Interviewer: The target is a LexA repressor DNA-binding domain-containing protein from Actinomycetes, with this sequence: MALLNGAQGRDEVPHVREIYAEEKRRRDVQRQRAAQRRQRAGELADEHAEASREYVARVWAETGEGPTWRELASALGVEGPLASAMIDTLHRRGVLTSTKEPRSLAVTPGPADDE

The starting binder is an antibody Fv: VH: EVQLVQSGAEVKKPGASVKVSCKASGYTSDILFSYWVRQAPGQGLEWIGEINLNSGDTNFNEKFKSRATLTVDTSTSTAYLELSSLRSEDTAVYYCARNNAEYYWGQGTLVTVSS VL: DIQMTQSPSSLSASVGDRVTITCKASQNIKSVVAWFQQKPGKAPKGLIYSGSNLQSGVPSRFSGSGSGTDFTLTISSLQPEDFATYYCQQNYDLPITFGQGTKVEIK

Predicted structure:
Amino acid sequence: MALLNGAQGRDEVPHVREIYAEEKRRRDVQRQRAAQRRQRAGELADEHAEASREYVARVWAETGEGPTWRELASALGVEGPLASAMIDTLHRRGVLTSTKEPRSLAVTPGPADDE
Amino acid sequence: EVQLVQSGAEVKKPGASVKVSCKASGYTSDILFSYWVRQAPGQGLEWIGEINLNSGDTNFNEKFKSRATLTVDTSTSTAYLELSSLRSEDTAVYYCARNNAEYYWGQGTLVTVSS
Amino acid sequence: DIQMTQSPSSLSASVGDRVTITCKASQNIKSVVAWFQQKPGKAPKGLIYSGSNLQSGVPSRFSGSGSGTDFTLTISSLQPEDFATYYCQQNYDLPITFGQGTKVEIK
């Protein structure tokens, strides 16, 4: 937040401090909620990593393309924004890969790929 | 092969902003995440944040969250990091990286913040 | 935050030596570790992803092993172009964090 007048800005300390204190409290709550969501997504990714591999591989074998993110989430019983966070975590951890193409969700290949 | 080419070096004064670009070329359909790392002179690597290229969702190191913005222009395959309210301790080489299992790095952009 | 601790911080070795660099995570991160090589004035280069997978174009003398908290990068027969600083990285939980680096120098 920029102050317009240097001398007046210096003398406004108590009022400005209250504004900053309120903003800090709001940021702290949002920070805590975000951390809890990331932690839960990490736990779900751990819990569902193998099921995700199995389901995604099965969809590929049966149809020749990947499931949607929604189809994977439904198969795993994970709902809403937490499902998206979990699937992002599975990508980040190298469990799943995808491209910009529809139905591109796939199991990350290893050095000795199971064709 | 993926190649990442970053914008040129920047010299900034404290309080200014910098915007670093990172253009990807080569086969990019397999790359899901773009992330940014910095390295202060003689120091190690510090993660700034990431953007999911499919969803546009971002995650930040809390240290930078209030000052960093990550964007992507998919039509030009270019990712951007903007860092505001620069301080002398922000002097570093800034790297973009992309991964979808394998990791690819840009050549780095030196940002110098001095009076 | 997950801390990654590398050892040693530096080492001296001769061409042909077997070099081992270790990285310890402050908590179980499964195998979600990557290894990078960085030469002075250059960007990092990917070597190993997901603990043990060799990145395309990386010589087979590089290998990664370990799971849980203890991880190892091995160079089976050091070559002149391998003198560099090596970093491990965890990508298990955010924020992404790196080890402090291991400088491999010519003896």

Designer: All the structures and changes in binding here are computed predictions, not laboratory measurements.

Interviewer: Numbering runs sequentially along each chain, with H: and L: marking the binder's heavy and light chains and no prefix for the target. The first round is H:N100P, in CDR-H3. What happens?

Designer: The asparagine rests against T97 and hydrogen-bonds to the backbone of S98, in a target loop. The swap is predicted to be neutral, so the starting design remains the running best. Proline gives up that bond and lies against R92 instead, which may be an even trade.

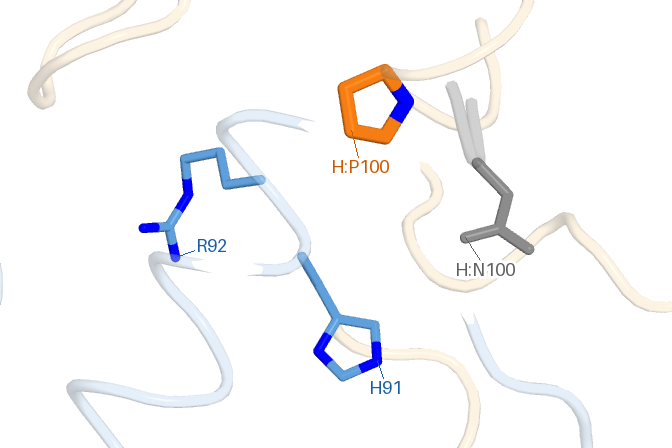
H:N100P near H91 and R92, with the old side chain in gray, the new one in orange and target residues in blue. Only one of the repeated predictions is pictured each time, with dashes for its possible hydrogen bonds; some don't hold up in repeat predictions, and the text doesn't count them.

Interviewer: What about H:N59D, in CDR-H2?

Designer: H:N59 only grazes R38 and R92. Computed binding stays about level, and the swap is dropped. Aspartate does form a salt bridge with R38, but the cost of taking water away from both charges may cancel the attraction.

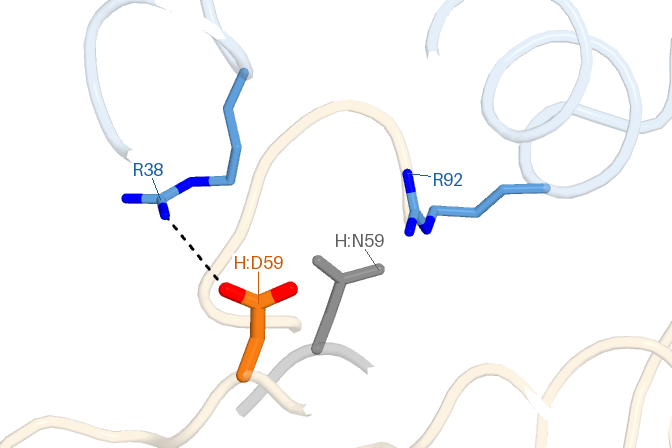
H:N59D with target residues R38 and R92.

Interviewer: And L:L94H, in CDR-L3?

Designer: The leucine sits against those same arginines, R38 and R92. The modelled interaction is essentially unchanged, so leucine stays. Histidine touches R92 and hydrogen-bonds to it but loses R38, so gain and loss probably offset each other.

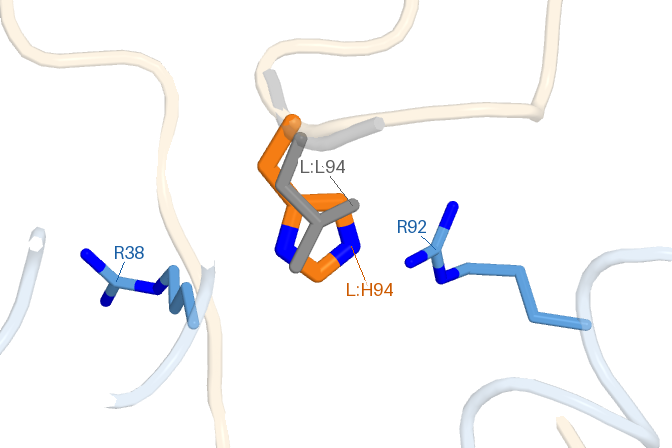
L:L94H beside R38 and R92.

Interviewer: The next round combines H:N52K and H:N100T. What do they replace?

Designer: H:N52, in CDR-H2, hydrogen-bonds to D88, while H:N100 meets T97 and S98. The pair makes a poorer predicted binder and is not kept. Neither new side chain can be placed reliably. Lysine might seem a natural partner for D88, but its effect can't be separated from the threonine's.

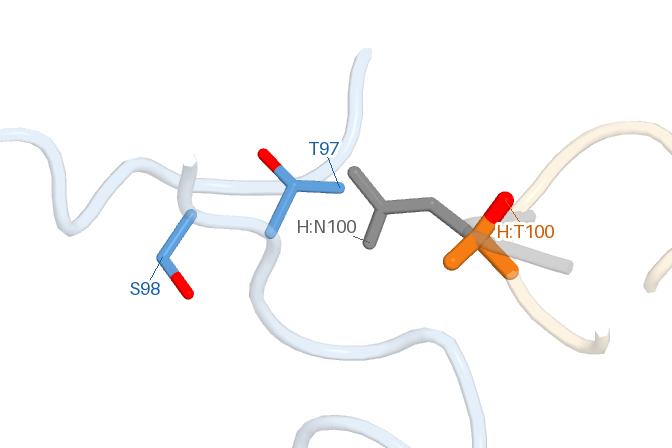
H:N100T laid onto the earlier pose, with T97 and S98.

Interviewer: How do L:V32E and L:S50T fare together?

Designer: L:V32, in CDR-L1, leans on R93, and L:S50, in CDR-L2, just brushes R93 and G94. Computed binding goes down sharply, and both are discarded. The pose is too uncertain to read contacts from, and this round alone can't say which swap is responsible.

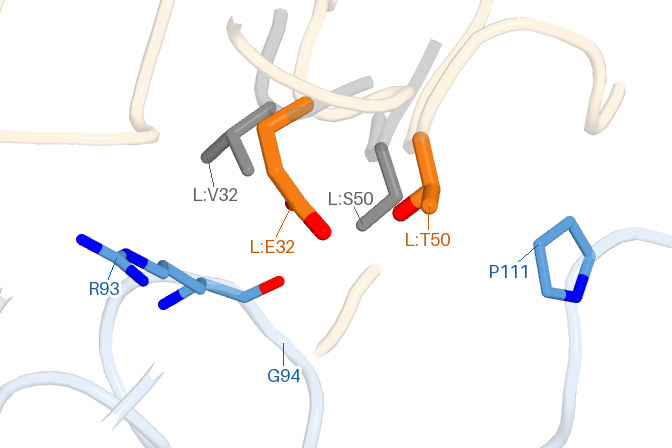
L:V32E and L:S50T with R93, G94 and P111.

Interviewer: What about L:N53M with L:Y92D?

Designer: L:N53, in CDR-L2, has no lasting contact with the target. L:Y92, in CDR-L3, lies against D46 and R93, hydrogen-bonding to D46 and, through its own backbone, to R93. The modelled interaction gets much weaker, so the running best stands. No dependable pose emerges. I suspect the loss of the well-connected tyrosine, though the pair doesn't isolate it.

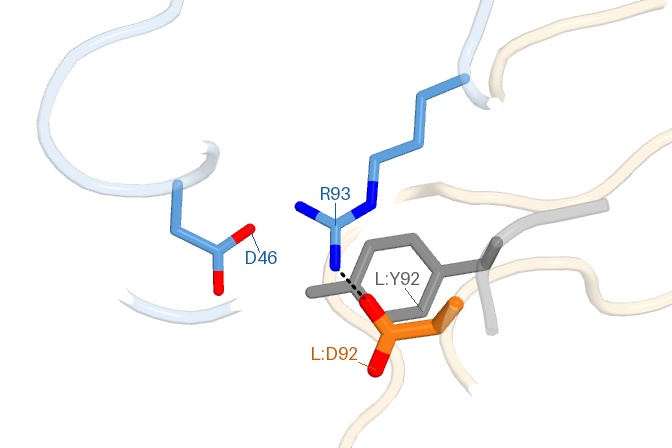
L:Y92D with D46 and R93.

Interviewer: And L:V32E by itself?

Designer: This again replaces the valine touching R93. It is predicted to be strongly deleterious and is rejected. The binding geometry is again unresolved, but a large loss evidently doesn't need L:S50T. Despite arginine's positive charge, this spot may call for a compact nonpolar side chain.

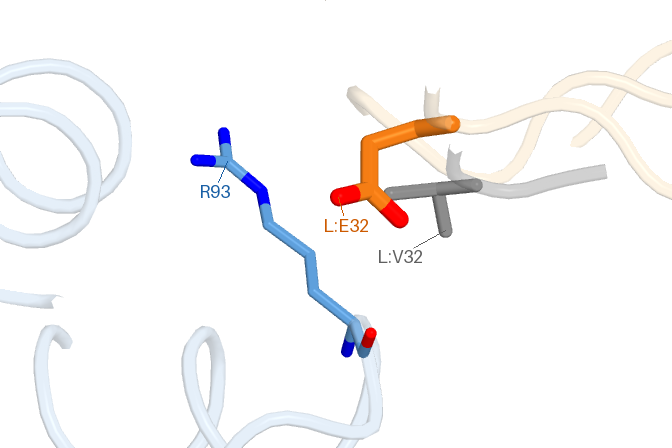
L:V32E next to R93.

Interviewer: What does L:Y92G do?

Designer: It removes the whole side chain that meets D46 and R93. The result is a far poorer predicted binder, so tyrosine stays. There is no trustworthy pose to inspect, but glycine offers neither ring nor hydroxyl, and it may also loosen the loop.

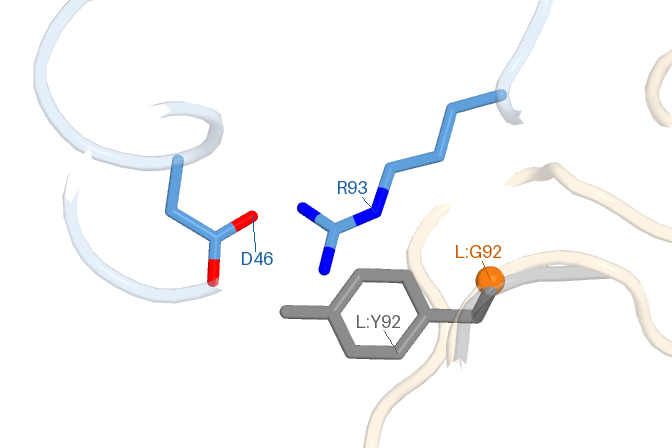
L:Y92G laid onto the earlier pose, with D46 and R93.

Interviewer: How about H:L32V, in CDR-H1?

Designer: The leucine rests on H91. Computed binding hardly moves, and the running best is unchanged. The pose shifts and valine still reaches H91, suggesting that either aliphatic side chain can supply this contact.

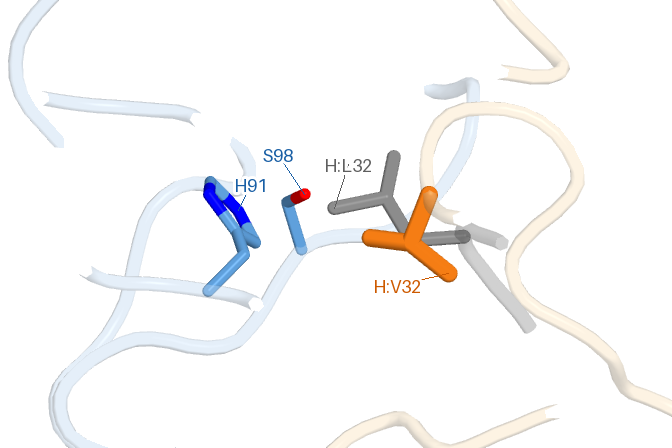
H:L32V with H91 and S98.

Interviewer: What happens with H:N52S?

Designer: This is the asparagine that hydrogen-bonds to D88. Computed binding goes up, and the variant becomes the running best. Serine keeps the bond, while H:S55 gains its own to D88 and H:N54 comes against W69. Farther away, H:N100 trades its packing against T97 for a hydrogen bond. The shorter side chain probably lets CDR-H2 settle more closely around D88.

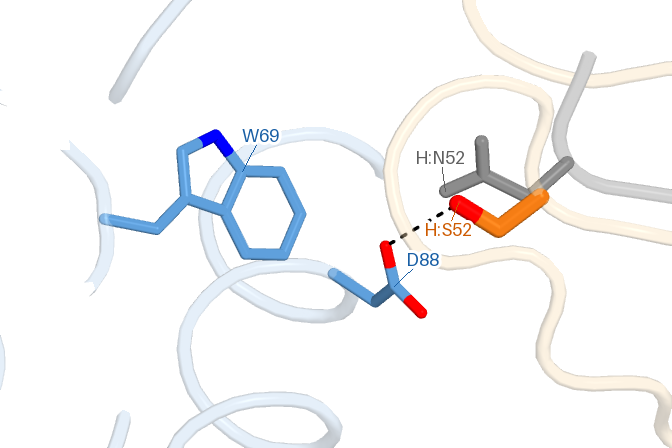
H:N52S with W69 and D88.

Interviewer: With that serine in place, what about H:N54M?

Designer: H:N54 now touches W69. The modelled interaction gets stronger, so this swap joins H:N52S in the running best. Methionine contacts both W69 and H91. Its long, flexible, nonpolar side chain seems better suited than a short amide to spanning these aromatic rings.

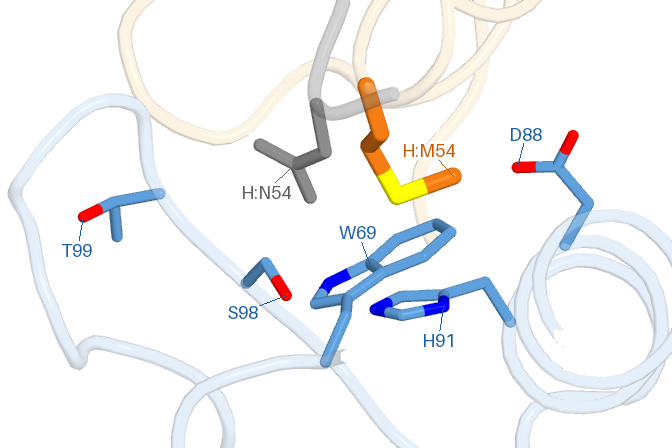
H:N54M among W69, D88, H91, S98 and T99.

Interviewer: And H:D57Y, in the same loop?

Designer: The aspartate sits near D88, one negative charge beside another. The swap is predicted to be neutral and isn't carried forward. Tyrosine removes that pairing and lies against S84 and A85. The contacts don't explain why this brings no gain, though the repulsion may be mild to begin with.

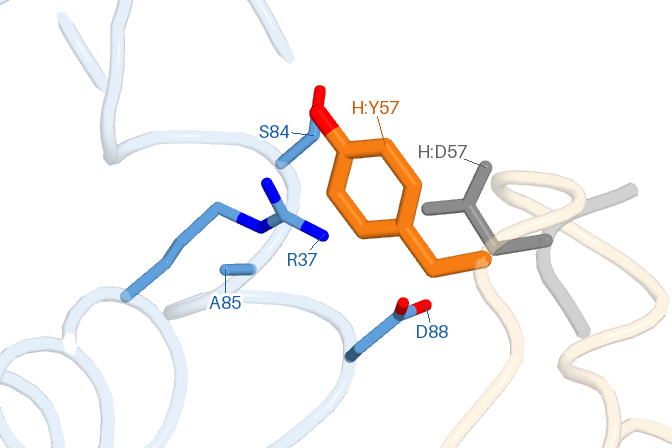
H:D57Y with R37, S84, A85 and D88.

Interviewer: What comes of H:S29I, in CDR-H1?

Designer: In the running best, H:S29 and K100 share a hydrogen bond between their backbones. The variant is about as good a predicted binder, so serine remains. Isoleucine only skims K100, which suggests that the bond is dispensable.

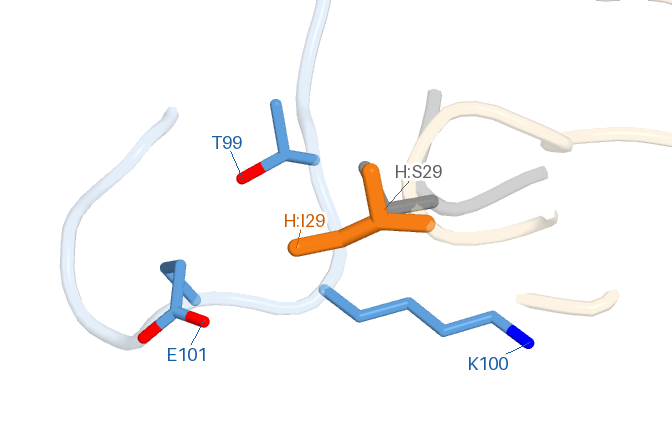
H:S29I near T99, K100 and E101.

Interviewer: How does L:Y92F fare?

Designer: At this stage the tyrosine lies against R93 and bonds to it through its own backbone. Computed binding goes down steeply, and the swap is rejected. Phenylalanine keeps both contacts, although the pose shifts, so they don't explain the loss. The missing hydroxyl may help position the light chain. It bonds to D46 in the starting design, but that bond isn't evident in the running best, so this is tentative.

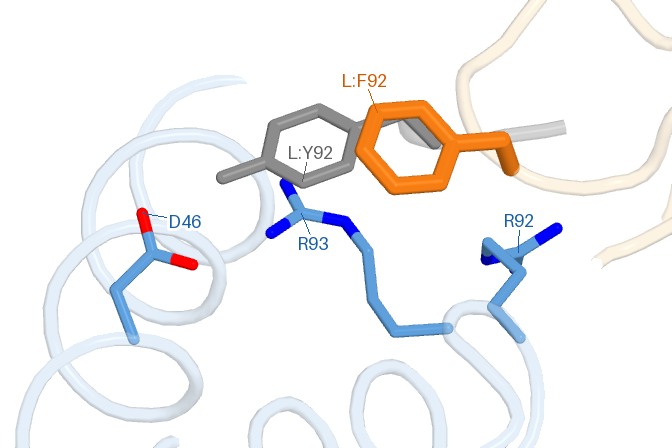
L:Y92F with D46, R92 and R93.

Interviewer: What about H:N59I?

Designer: The asparagine still makes only glancing contact with R38 and R92. This swap is predicted to be deleterious and is left behind. Isoleucine presses against R38 and the pose moves. Since aspartate is tolerated here, the position may prefer a small polar group to a branched, greasy one.

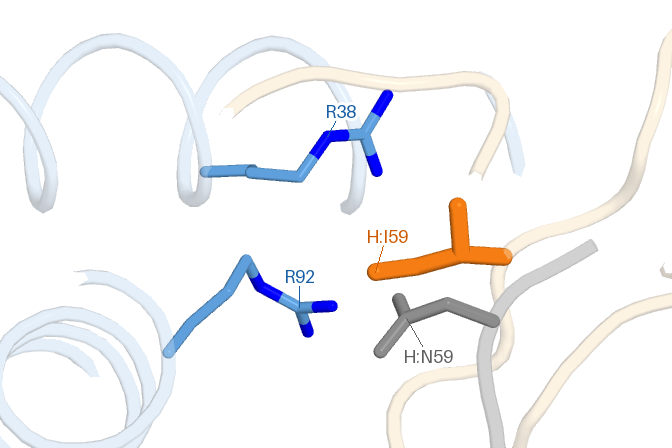
H:N59I beside R38 and R92.

Interviewer: This round pairs H:F33W with L:V32W. Where do they sit?

Designer: H:F33, in CDR-H1, lies across D88, H91 and R92, and L:V32 meets R93. The modelled interaction becomes far weaker, and neither swap is kept. The variant has no well-defined pose. Tryptophan may be too bulky against this helix, but the trouble could come from either site or both.

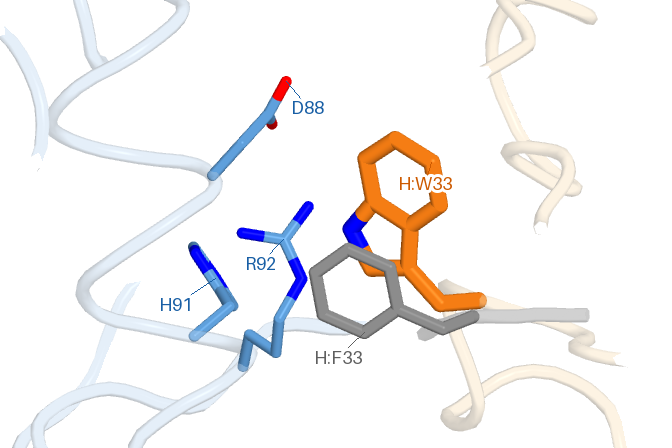
H:F33W with D88, H91 and R92.

Interviewer: And H:M54S?

Designer: The methionine spans W69 and H91. Computed binding goes down, so methionine stays. Serine still touches W69 and adds a hydrogen bond to D88, but loses H91. As the pose shifts, H:D30 takes over from H:S29 in bonding to the K100 backbone and H:N100 bonds to the S98 backbone, while H:L32 leaves S98 and L:L94 leaves R38. The new polar contacts apparently don't repay the lost packing.

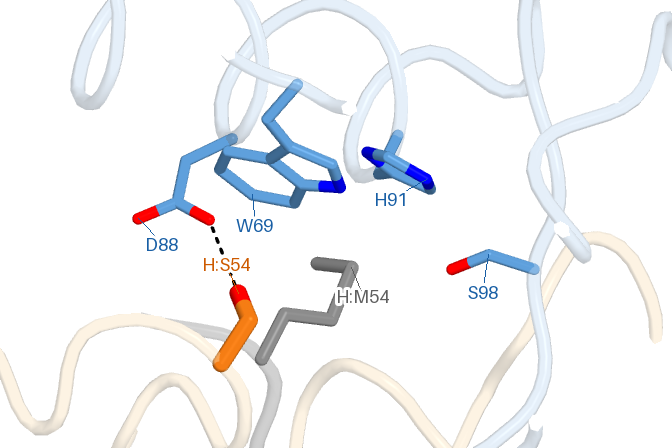
H:M54S with W69, D88, H91 and S98.

Interviewer: What happens with L:S31N and L:N91R together?

Designer: L:S31, in CDR-L1, makes no consistent contact. L:N91, in CDR-L3, rests against R92 and hydrogen-bonds to its backbone. The pair gives a better predicted binder and becomes the running best. L:N31 still has no steady partner, L:R91 makes the same kinds of contact as before, and H:F33 loses touch with D88, so the contacts don't account for the gain. The arginine is the one at the interface, but neither swap can be credited alone.

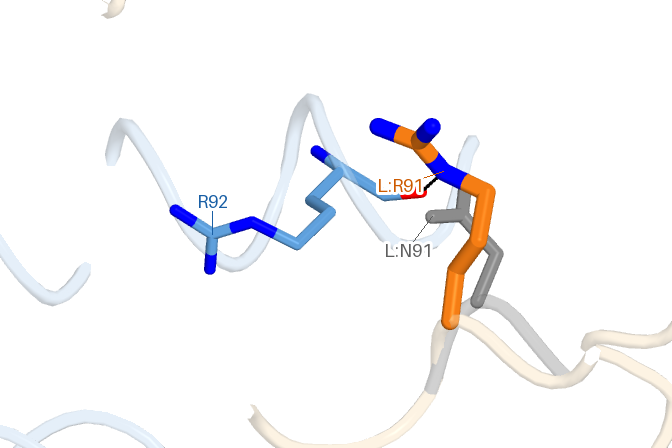
L:N91R next to R92.

Interviewer: Which design comes out best overall?

Designer: The one carrying H:N52S, H:N54M, L:S31N and L:N91R. It is a far better predicted binder than the start, with moderate confidence in the modelled interface. Its sequence is: VH: EVQLVQSGAEVKKPGASVKVSCKASGYTSDILFSYWVRQAPGQGLEWIGEISLMSGDTNFNEKFKSRATLTVDTSTSTAYLELSSLRSEDTAVYYCARNNAEYYWGQGTLVTVSS VL: DIQMTQSPSSLSASVGDRVTITCKASQNIKNVVAWFQQKPGKAPKGLIYSGSNLQSGVPSRFSGSGSGTDFTLTISSLQPEDFATYYCQQRYDLPITFGQGTKVEIK

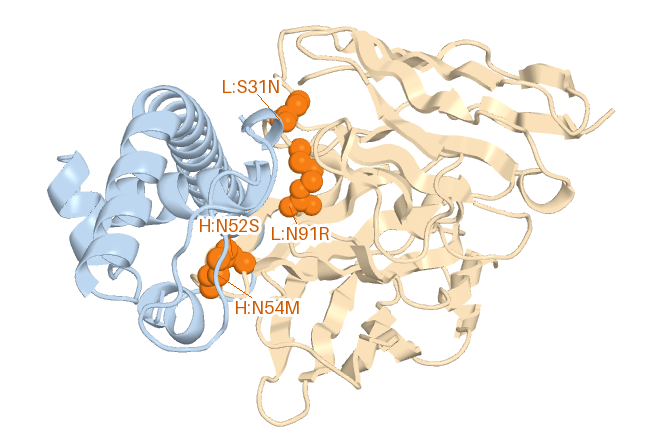
The whole final complex, with the target in pale blue, the binder in pale orange and side chains that differ from the start as orange spheres.

Interviewer: So what does this target want from a binder?

Designer: The predictions favor a close fit along the helical residues D88, H91, R92 and R93, extending to W69. On the heavy chain, that means small hydrogen-bonding side chains at H:S52 and H:S55 for D88, and a long nonpolar one at H:M54 to reach both W69 and H91. Leucine or valine serves at H:32. H:F33 covers H91 and R92, and H:E50 forms a salt bridge with R92, though neither is varied on its own.

On the light chain, they favor compact L:V32 against R93 and tyrosine specifically at L:92, which touches R93 and bonds to D46 in the final model. L:R91, favored together with L:N31, meets R92, as does L:L94. The final model also has salt bridges from L:K30 to D46 and from L:D93 to R93, whose worth is untested.

The predictions argue against replacing L:Y92, even with phenylalanine, and against glutamate at L:32, isoleucine at H:59, serine at H:54, or tryptophans at H:33 and L:32 together. Although the site is rich in arginine, none of the added acidic residues improves computed binding, so the size and fit of a side chain look like better guides here than charge alone.